Biochemist: How does this minibinder sit on its target, a Roseobacteraceae phosphoglycolate phosphatase?

Target: MAKAVIFDLDGTLIDSAPEIQDAVNRVWTSRGFEPFDLPTLISFVGNGLPTLVRLAMEARDIQGEAYRSLHDEVLDIYNAADGSLTKPYEGVSETLEDLSLQGFRLGICTNKPEGAARHVLRLLGWDDVFEVVIGGDTLAWRKPDRRPLDAVCEALGASSVLYVGDSEVDAETAVAANVKFALFTEGYRKSPLSQIPHDYRFSNYDAFSKILMDVF

Starting design: MKDLSKMNLAEAREVVLEEIKDPIDREVLEAMLDELEYYQRKMAEIAAKGEPSEEDKALYPALAKAFAKGWKFFVEYGQYALRQEAERAAQ

In silico complex, binder last:
Amino acid sequence: MAKAVIFDLDGTLIDSAPEIQDAVNRVWTSRGFEPFDLPTLISFVGNGLPTLVRLAMEARDIQGEAYRSLHDEVLDIYNAADGSLTKPYEGVSETLEDLSLQGFRLGICTNKPEGAARHVLRLLGWDDVFEVVIGGDTLAWRKPDRRPLDAVCEALGASSVLYVGDSEVDAETAVAANVKFALFTEGYRKSPLSQIPHDYRFSNYDAFSKILMDVF
Amino acid sequence: MKDLSKMNLAEAREVVLEEIKDPIDREVLEAMLDELEYYQRKMAEIAAKGEPSEEDKALYPALAKAFAKGWKFFVEYGQYALRQEAERAAQ
């Protein structure tokens, strides 16, 4: 029976908000709009690129007809980035290596566009770590719909699964899919921990092995 | 041309699926509708409770505000996308 661990990306494995901020702010300032500080930018993250761009536009009262060009410019700049503003959270690289050595099958379930997700994975040297990558544009559905997570589980052939994420969106996805959920507390959630359903919580990856022993 | 501002979400989704041919515009507009349907479903769940919690009472106005803002934005972008489609069809 295959054992799998499936991860969200932004705010779970990587602290990517500074790189996203840079891409958004290059586009916004080139159009004469005020840049966003990091906390405000983080408040836009979690529901995928379409939502992020819309929220950023709303924050500057930009009319919706500009949406397509702003969306495409942000994505283009992000995909051209060298990754210098994106860092794994402490302990993530070691955790992923340990999981692989223990024979776990690994997948990504993210609302980030698949191309952008694969770009970041390549920059971090993780392009062979995850057997399955499902992004926000890979299927007709995105989180909190259960179907992206179901698709990762099916592709991995897994009967025993832990889903790891950092936000309300991840928690709702896990509930909908009836999958055990570990909440990383140092990511980009907007709600208090008490309002986010989870089976496990952790604030550093050093504690992750204890969760694995209880789940598997 | 269809006026999205006078539609409910189901009607708007039909228009997007039938009339928006650009695959990127259609995917993005459908994602916006998915988000709006989520807000509407959450509000309906709260409204169906006989005794809403204090968290529910705080959450419902936030969902309603998010829905109103998201709908306005969807209509603005969707009307623009419909206009672009009509211009292509006339060429």

Structural biologist: Binder helix 2 runs across target P50, R54, Y67 and R68, while helix 3 lies against the stretch from target R54 to Y67. All structures and binding changes here are computed, with no measurement to confirm them.

Biochemist: Does D22S+F73H in the binder favour or disfavour binding?

Structural biologist: It is predicted to disfavour it strongly. Binder D22 normally forms a salt bridge with target R68, and F73 nestles among target R54, M57, G64 and Y67. The mutant cannot be placed reliably, so its contacts are unknown.

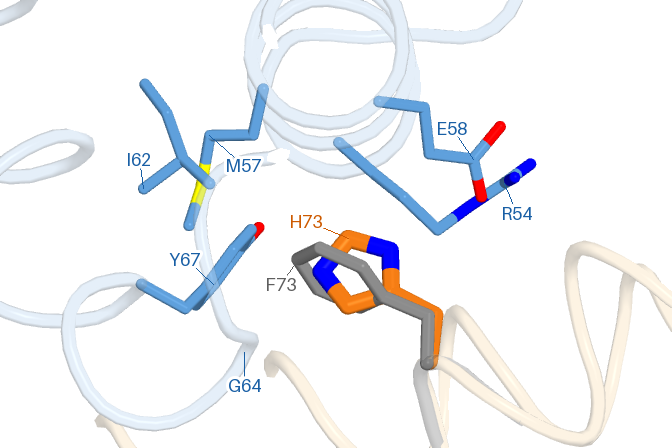
F73H overlaid on the parent's pose near target R54, M57 and Y67, with the old side chain gray, the new orange and target residues blue. Dashes in these pictures mark polar contacts in a single prediction; the text counts only contacts that most of the models share.

Biochemist: Does E27Y gain or lose affinity?

Structural biologist: It gains a great deal of predicted affinity and becomes the parent sequence. Binder E27 sits near the similarly charged target D137, whereas tyrosine rests against target P50, G136 and D137, probably replacing repulsion with packing.

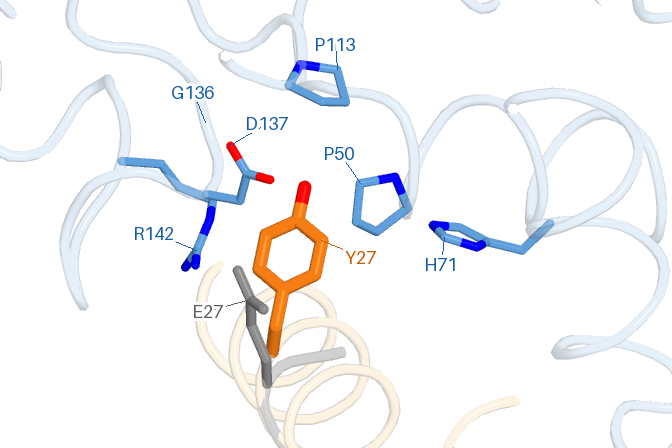
E27Y beside target P50, G136 and D137.

Biochemist: What happens with Y27E+Y80D?

Structural biologist: Modelled binding gets much weaker. Binder position 27 trades its ring contacts for a salt bridge with target R142, while position 80 still touches target E65. Undoing the previous gain could account for the drop.

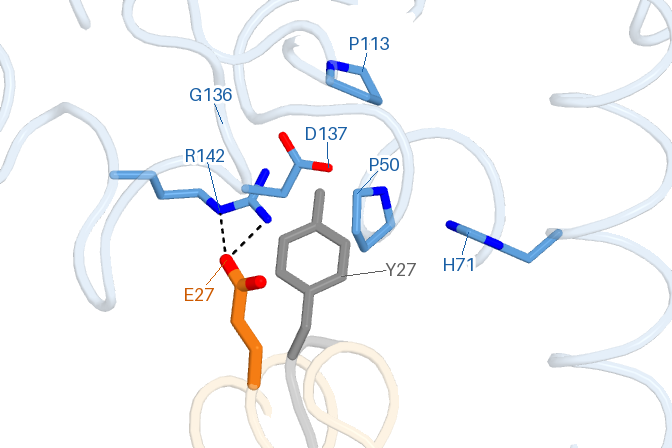
Y27E beside target P50, D137 and R142.

Biochemist: Is F73E favourable or unfavourable?

Structural biologist: Highly unfavourable in the prediction, with no dependable pose. A carboxylate presumably suits the surface around target M57 and Y67 poorly.

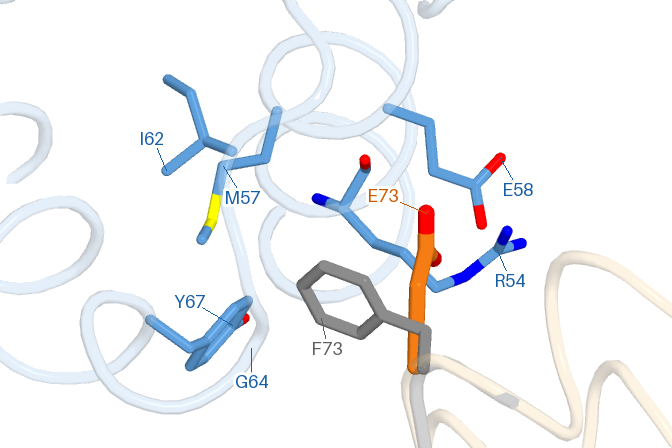
F73E overlaid on the parent's pose near target M57, E58 and Y67.

Biochemist: Does D34W+Y77A raise or lower affinity?

Structural biologist: It lowers predicted affinity. Binder D34 gives up a salt bridge with target R142, which tryptophan only grazes. On helix 3, binder Y77 leans on target Y67, whereas alanine touches target G64 instead. Either loss could matter.

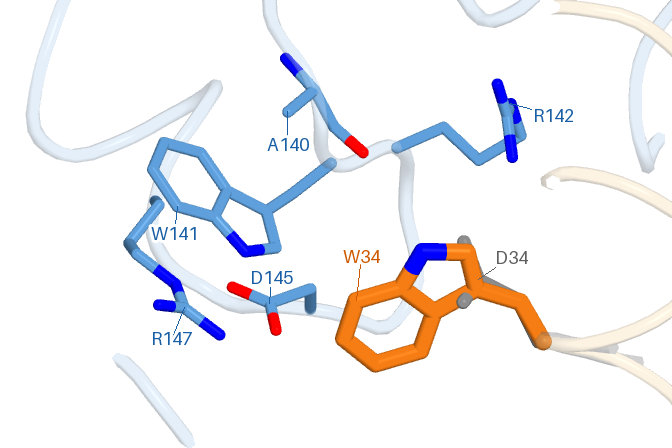
D34W near target W141, R142, D145 and R147.

Biochemist: How does binding respond to I24Y+F73T?

Structural biologist: It is expected to weaken sharply. Binder Y24 keeps target R68 and adds a hydrogen bond to target H71. T73 hydrogen-bonds to target E58 but leaves target M57, G64 and Y67. The new bonds may not repay the lost packing.

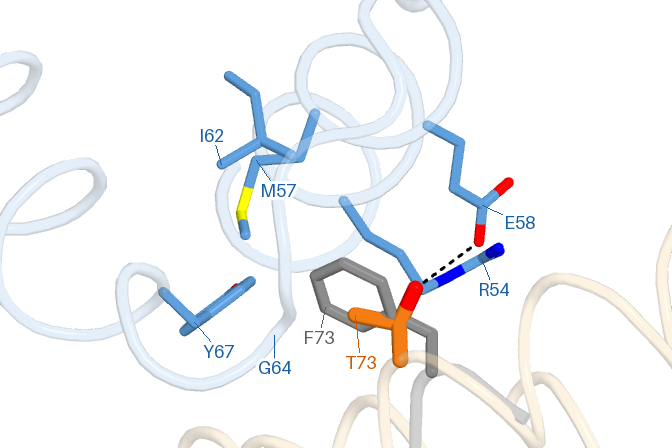
F73T among target R54, M57, E58 and Y67.

Biochemist: Does F73Q help or hinder binding?

Structural biologist: It greatly hinders computed binding. Glutamine hydrogen-bonds to target R54 but loses the ring's other partners. As a single mutation, it suggests that this site prefers a nonpolar side chain.

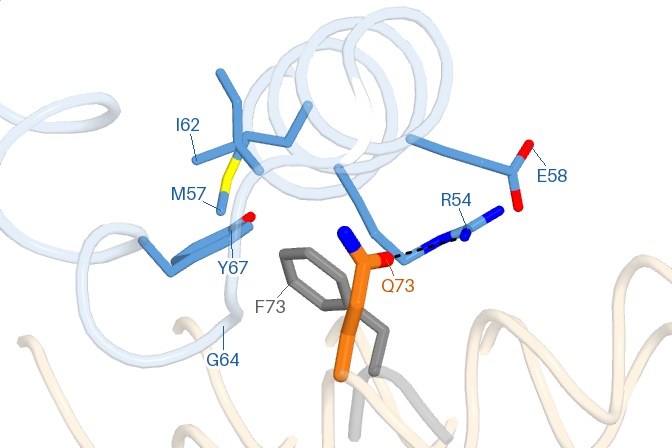
F73Q among target R54, M57 and Y67.

Biochemist: Is affinity gained or lost with I24L+F73N?

Structural biologist: A large loss is predicted. Binder L24 still lies against target R68, while N73 exchanges the ring's packing for a hydrogen bond to target E58. Position 73 is the likelier cause, though this pair cannot establish that.

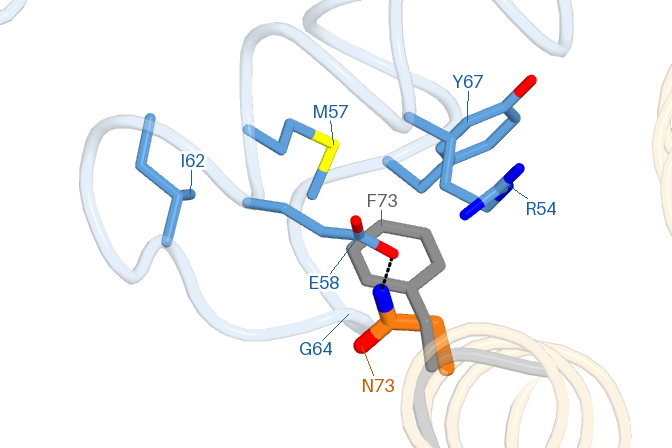
F73N among target M57, E58 and Y67.

Biochemist: What if we go with I24E+K69R?

Structural biologist: Predicted binding gets far weaker. Binder E24 still touches target R68, and R69 gains a salt bridge with target E58. However, binder Y27 loses target G136 and binder V28 loses target P50, so helix 2 may sit less well.

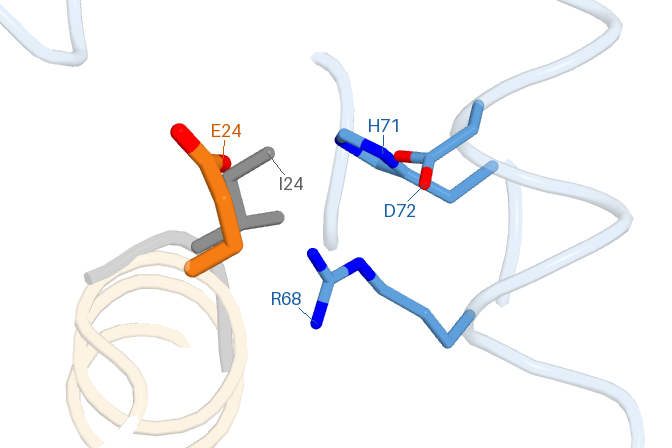
I24E near target R68, H71 and D72.

Biochemist: Does V28M favour or disfavour binding?

Structural biologist: Neither, by the prediction, so the parent sequence stays. Methionine keeps valine's contacts with target P50 and Y67 and also reaches target R68 and H71, without evident benefit.

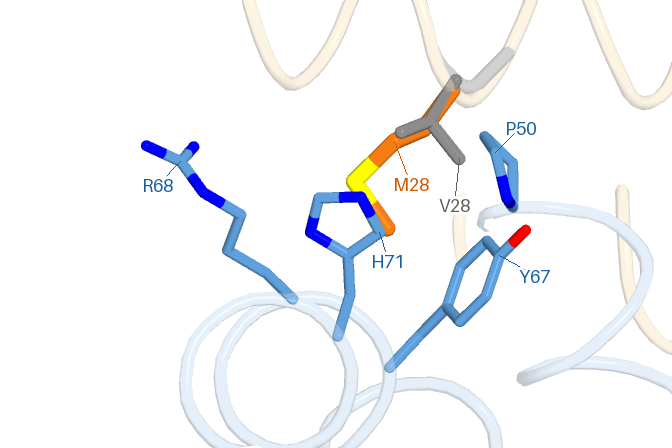
V28M beside target P50, Y67, R68 and H71.

Biochemist: Does A31V+E55D gain or lose affinity?

Structural biologist: It gains predicted affinity, and both mutations join the parent sequence. Binder V31 meets target P50 and R142 as alanine does, perhaps filling the space better, and binder Y27 gains a hydrogen bond to the backbone of target G136. Either acid at 55 only brushes target Q195, though neither mutation is assessed alone.

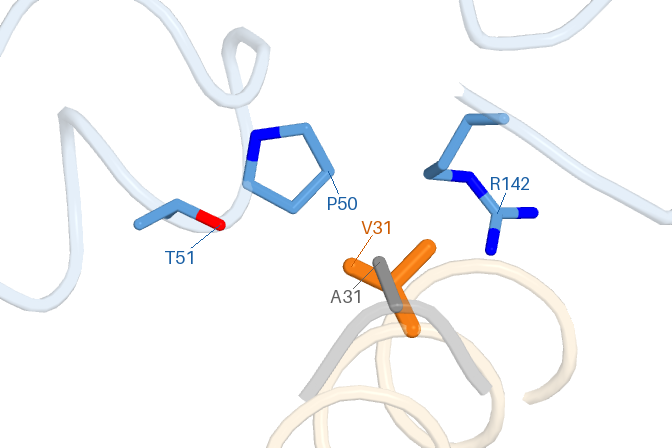
A31V beside target P50, T51 and R142.

Biochemist: What does V28S+Y80W do to binding?

Structural biologist: Modelled binding improves, making this the parent sequence. Binder S28 stays against target P50 and Y67 and adds a hydrogen bond to the latter. On helix 3, the larger W80 spans target E65 and R68, where tyrosine reaches only the former. Either could contribute.

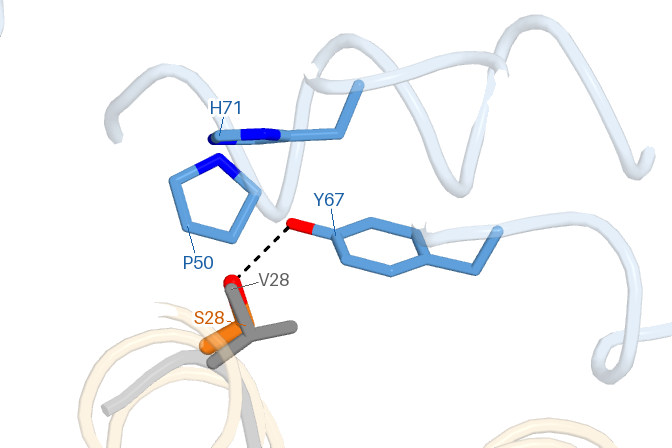
V28S beside target P50, Y67 and H71.

Biochemist: Does S28I+Y77E work for or against binding?

Structural biologist: Strongly against, in the prediction. Isoleucine cannot keep serine's hydrogen bond to target Y67, and binder E77 puts a charge against that same ring. Both changes plausibly worsen the fit there.

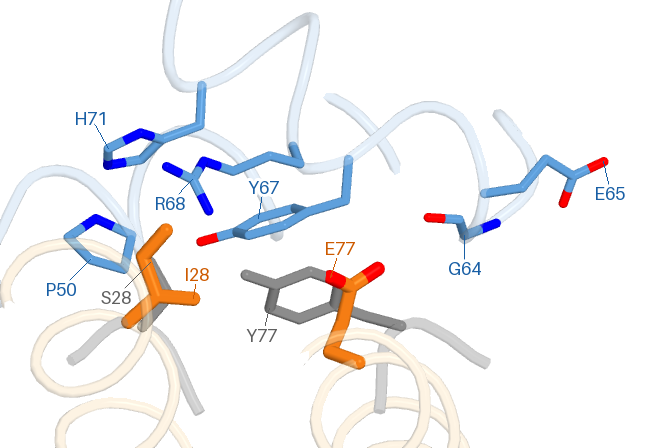
S28I+Y77E around target P50, G64, Y67 and H71.

Biochemist: Does affinity rise or fall with D22W+K72S?

Structural biologist: Neither; predicted affinity is roughly conserved, and the parent sequence stays. In a binder loop, W22 replaces the salt bridge to target R68 with packing, while S72 drops a hydrogen bond to target Q63. New contacts, including binder I24 with target H71, may compensate.

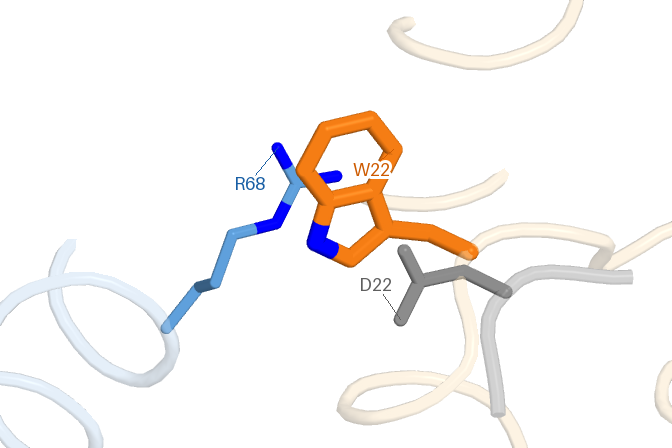
D22W beside target R68.

Biochemist: What happens with D25Y+W80N?

Structural biologist: Binding is expected to get much weaker. Binder Y25 touches target R68 but forfeits aspartate's salt bridge, and N80 keeps only target E65. Both loosen the hold on that arginine, a plausible cause, and binder S28 also loses its hydrogen bond.

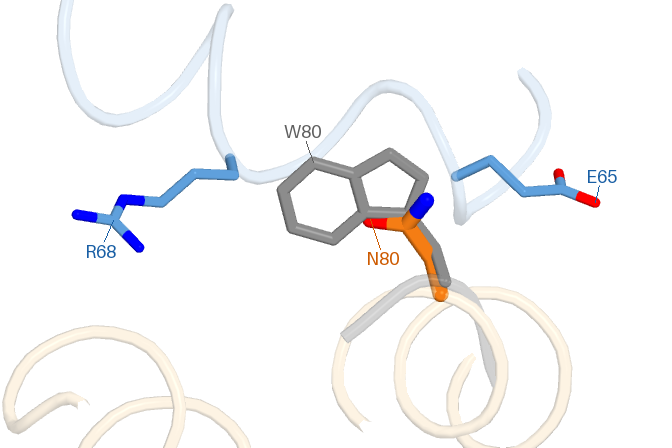
W80N beside target E65 and R68.

Biochemist: Is K72N+F73V favourable or unfavourable?

Structural biologist: It is predicted to be about neutral and is not carried forward. Binder N72 lets go of target Q63, and V73 rests on target R54 and E58, losing the ring's other partners. Valine's nonpolar character may help, as may a new hydrogen bond from the binder's G70 backbone to target E58. The parent also differs from those of the earlier mutants at 73.

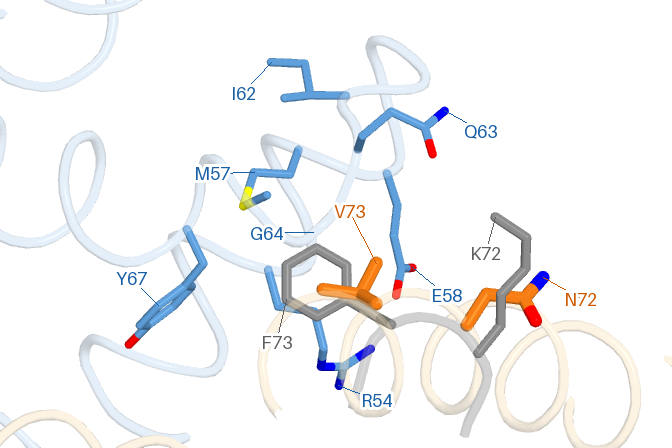
K72N+F73V near target R54, E58 and Q63.

Biochemist: Does E35R gain or lose affinity?

Structural biologist: It loses a great deal of predicted affinity, and its placement is uncertain. Binder E35 hydrogen-bonds to target T51 and pairs with target R54, so reversing its charge probably turns attraction into repulsion.

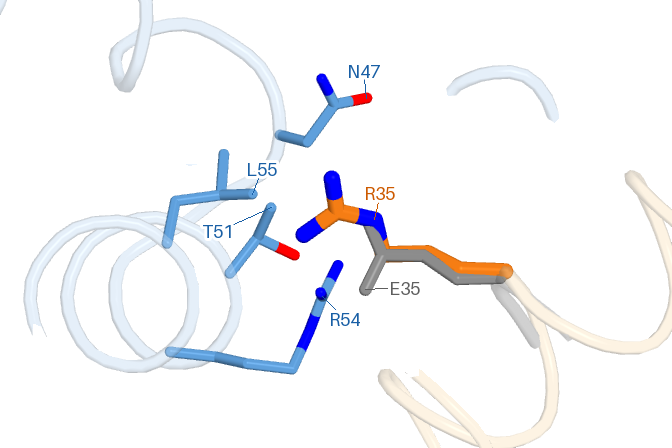
E35R overlaid on the parent's pose near target T51 and R54.

Biochemist: Which design ranks best overall?

Structural biologist: The one carrying E27Y+V28S+A31V+E55D+Y80W, with a confidently modelled interface and far better predicted binding than the start.

Its sequence: MKDLSKMNLAEAREVVLEEIKDPIDRYSLEVMLDELEYYQRKMAEIAAKGEPSEDDKALYPALAKAFAKGWKFFVEYGQWALRQEAERAAQ

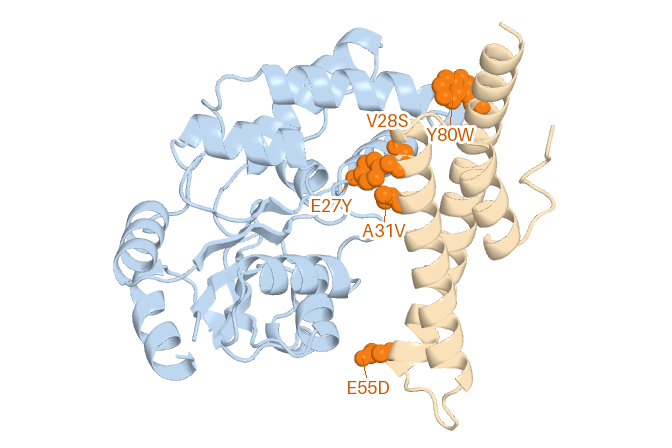
The final complex, with the target pale blue, the binder pale orange and side chains that differ from the start as orange spheres.

Biochemist: So what does this target want from a binder?

Structural biologist: On binder helix 2, the predictions most clearly favour tyrosine at 27, against target P50, G136 and D137, and an acid at 35, facing target R54. Paired mutations also support a small hydrogen-bonding residue at 28, valine at 31, and keeping I24 and D25 beside target R68.

On helix 3, they favour a nonpolar residue at 73, with phenylalanine retained and valine tolerated in one pairing. With less certainty, they favour aromatics at 77 and 80 against target Y67, E65 and R68. They argue against an acid at 27, a positive charge at 35, and polar or charged side chains at 73, even where these offer a new hydrogen bond.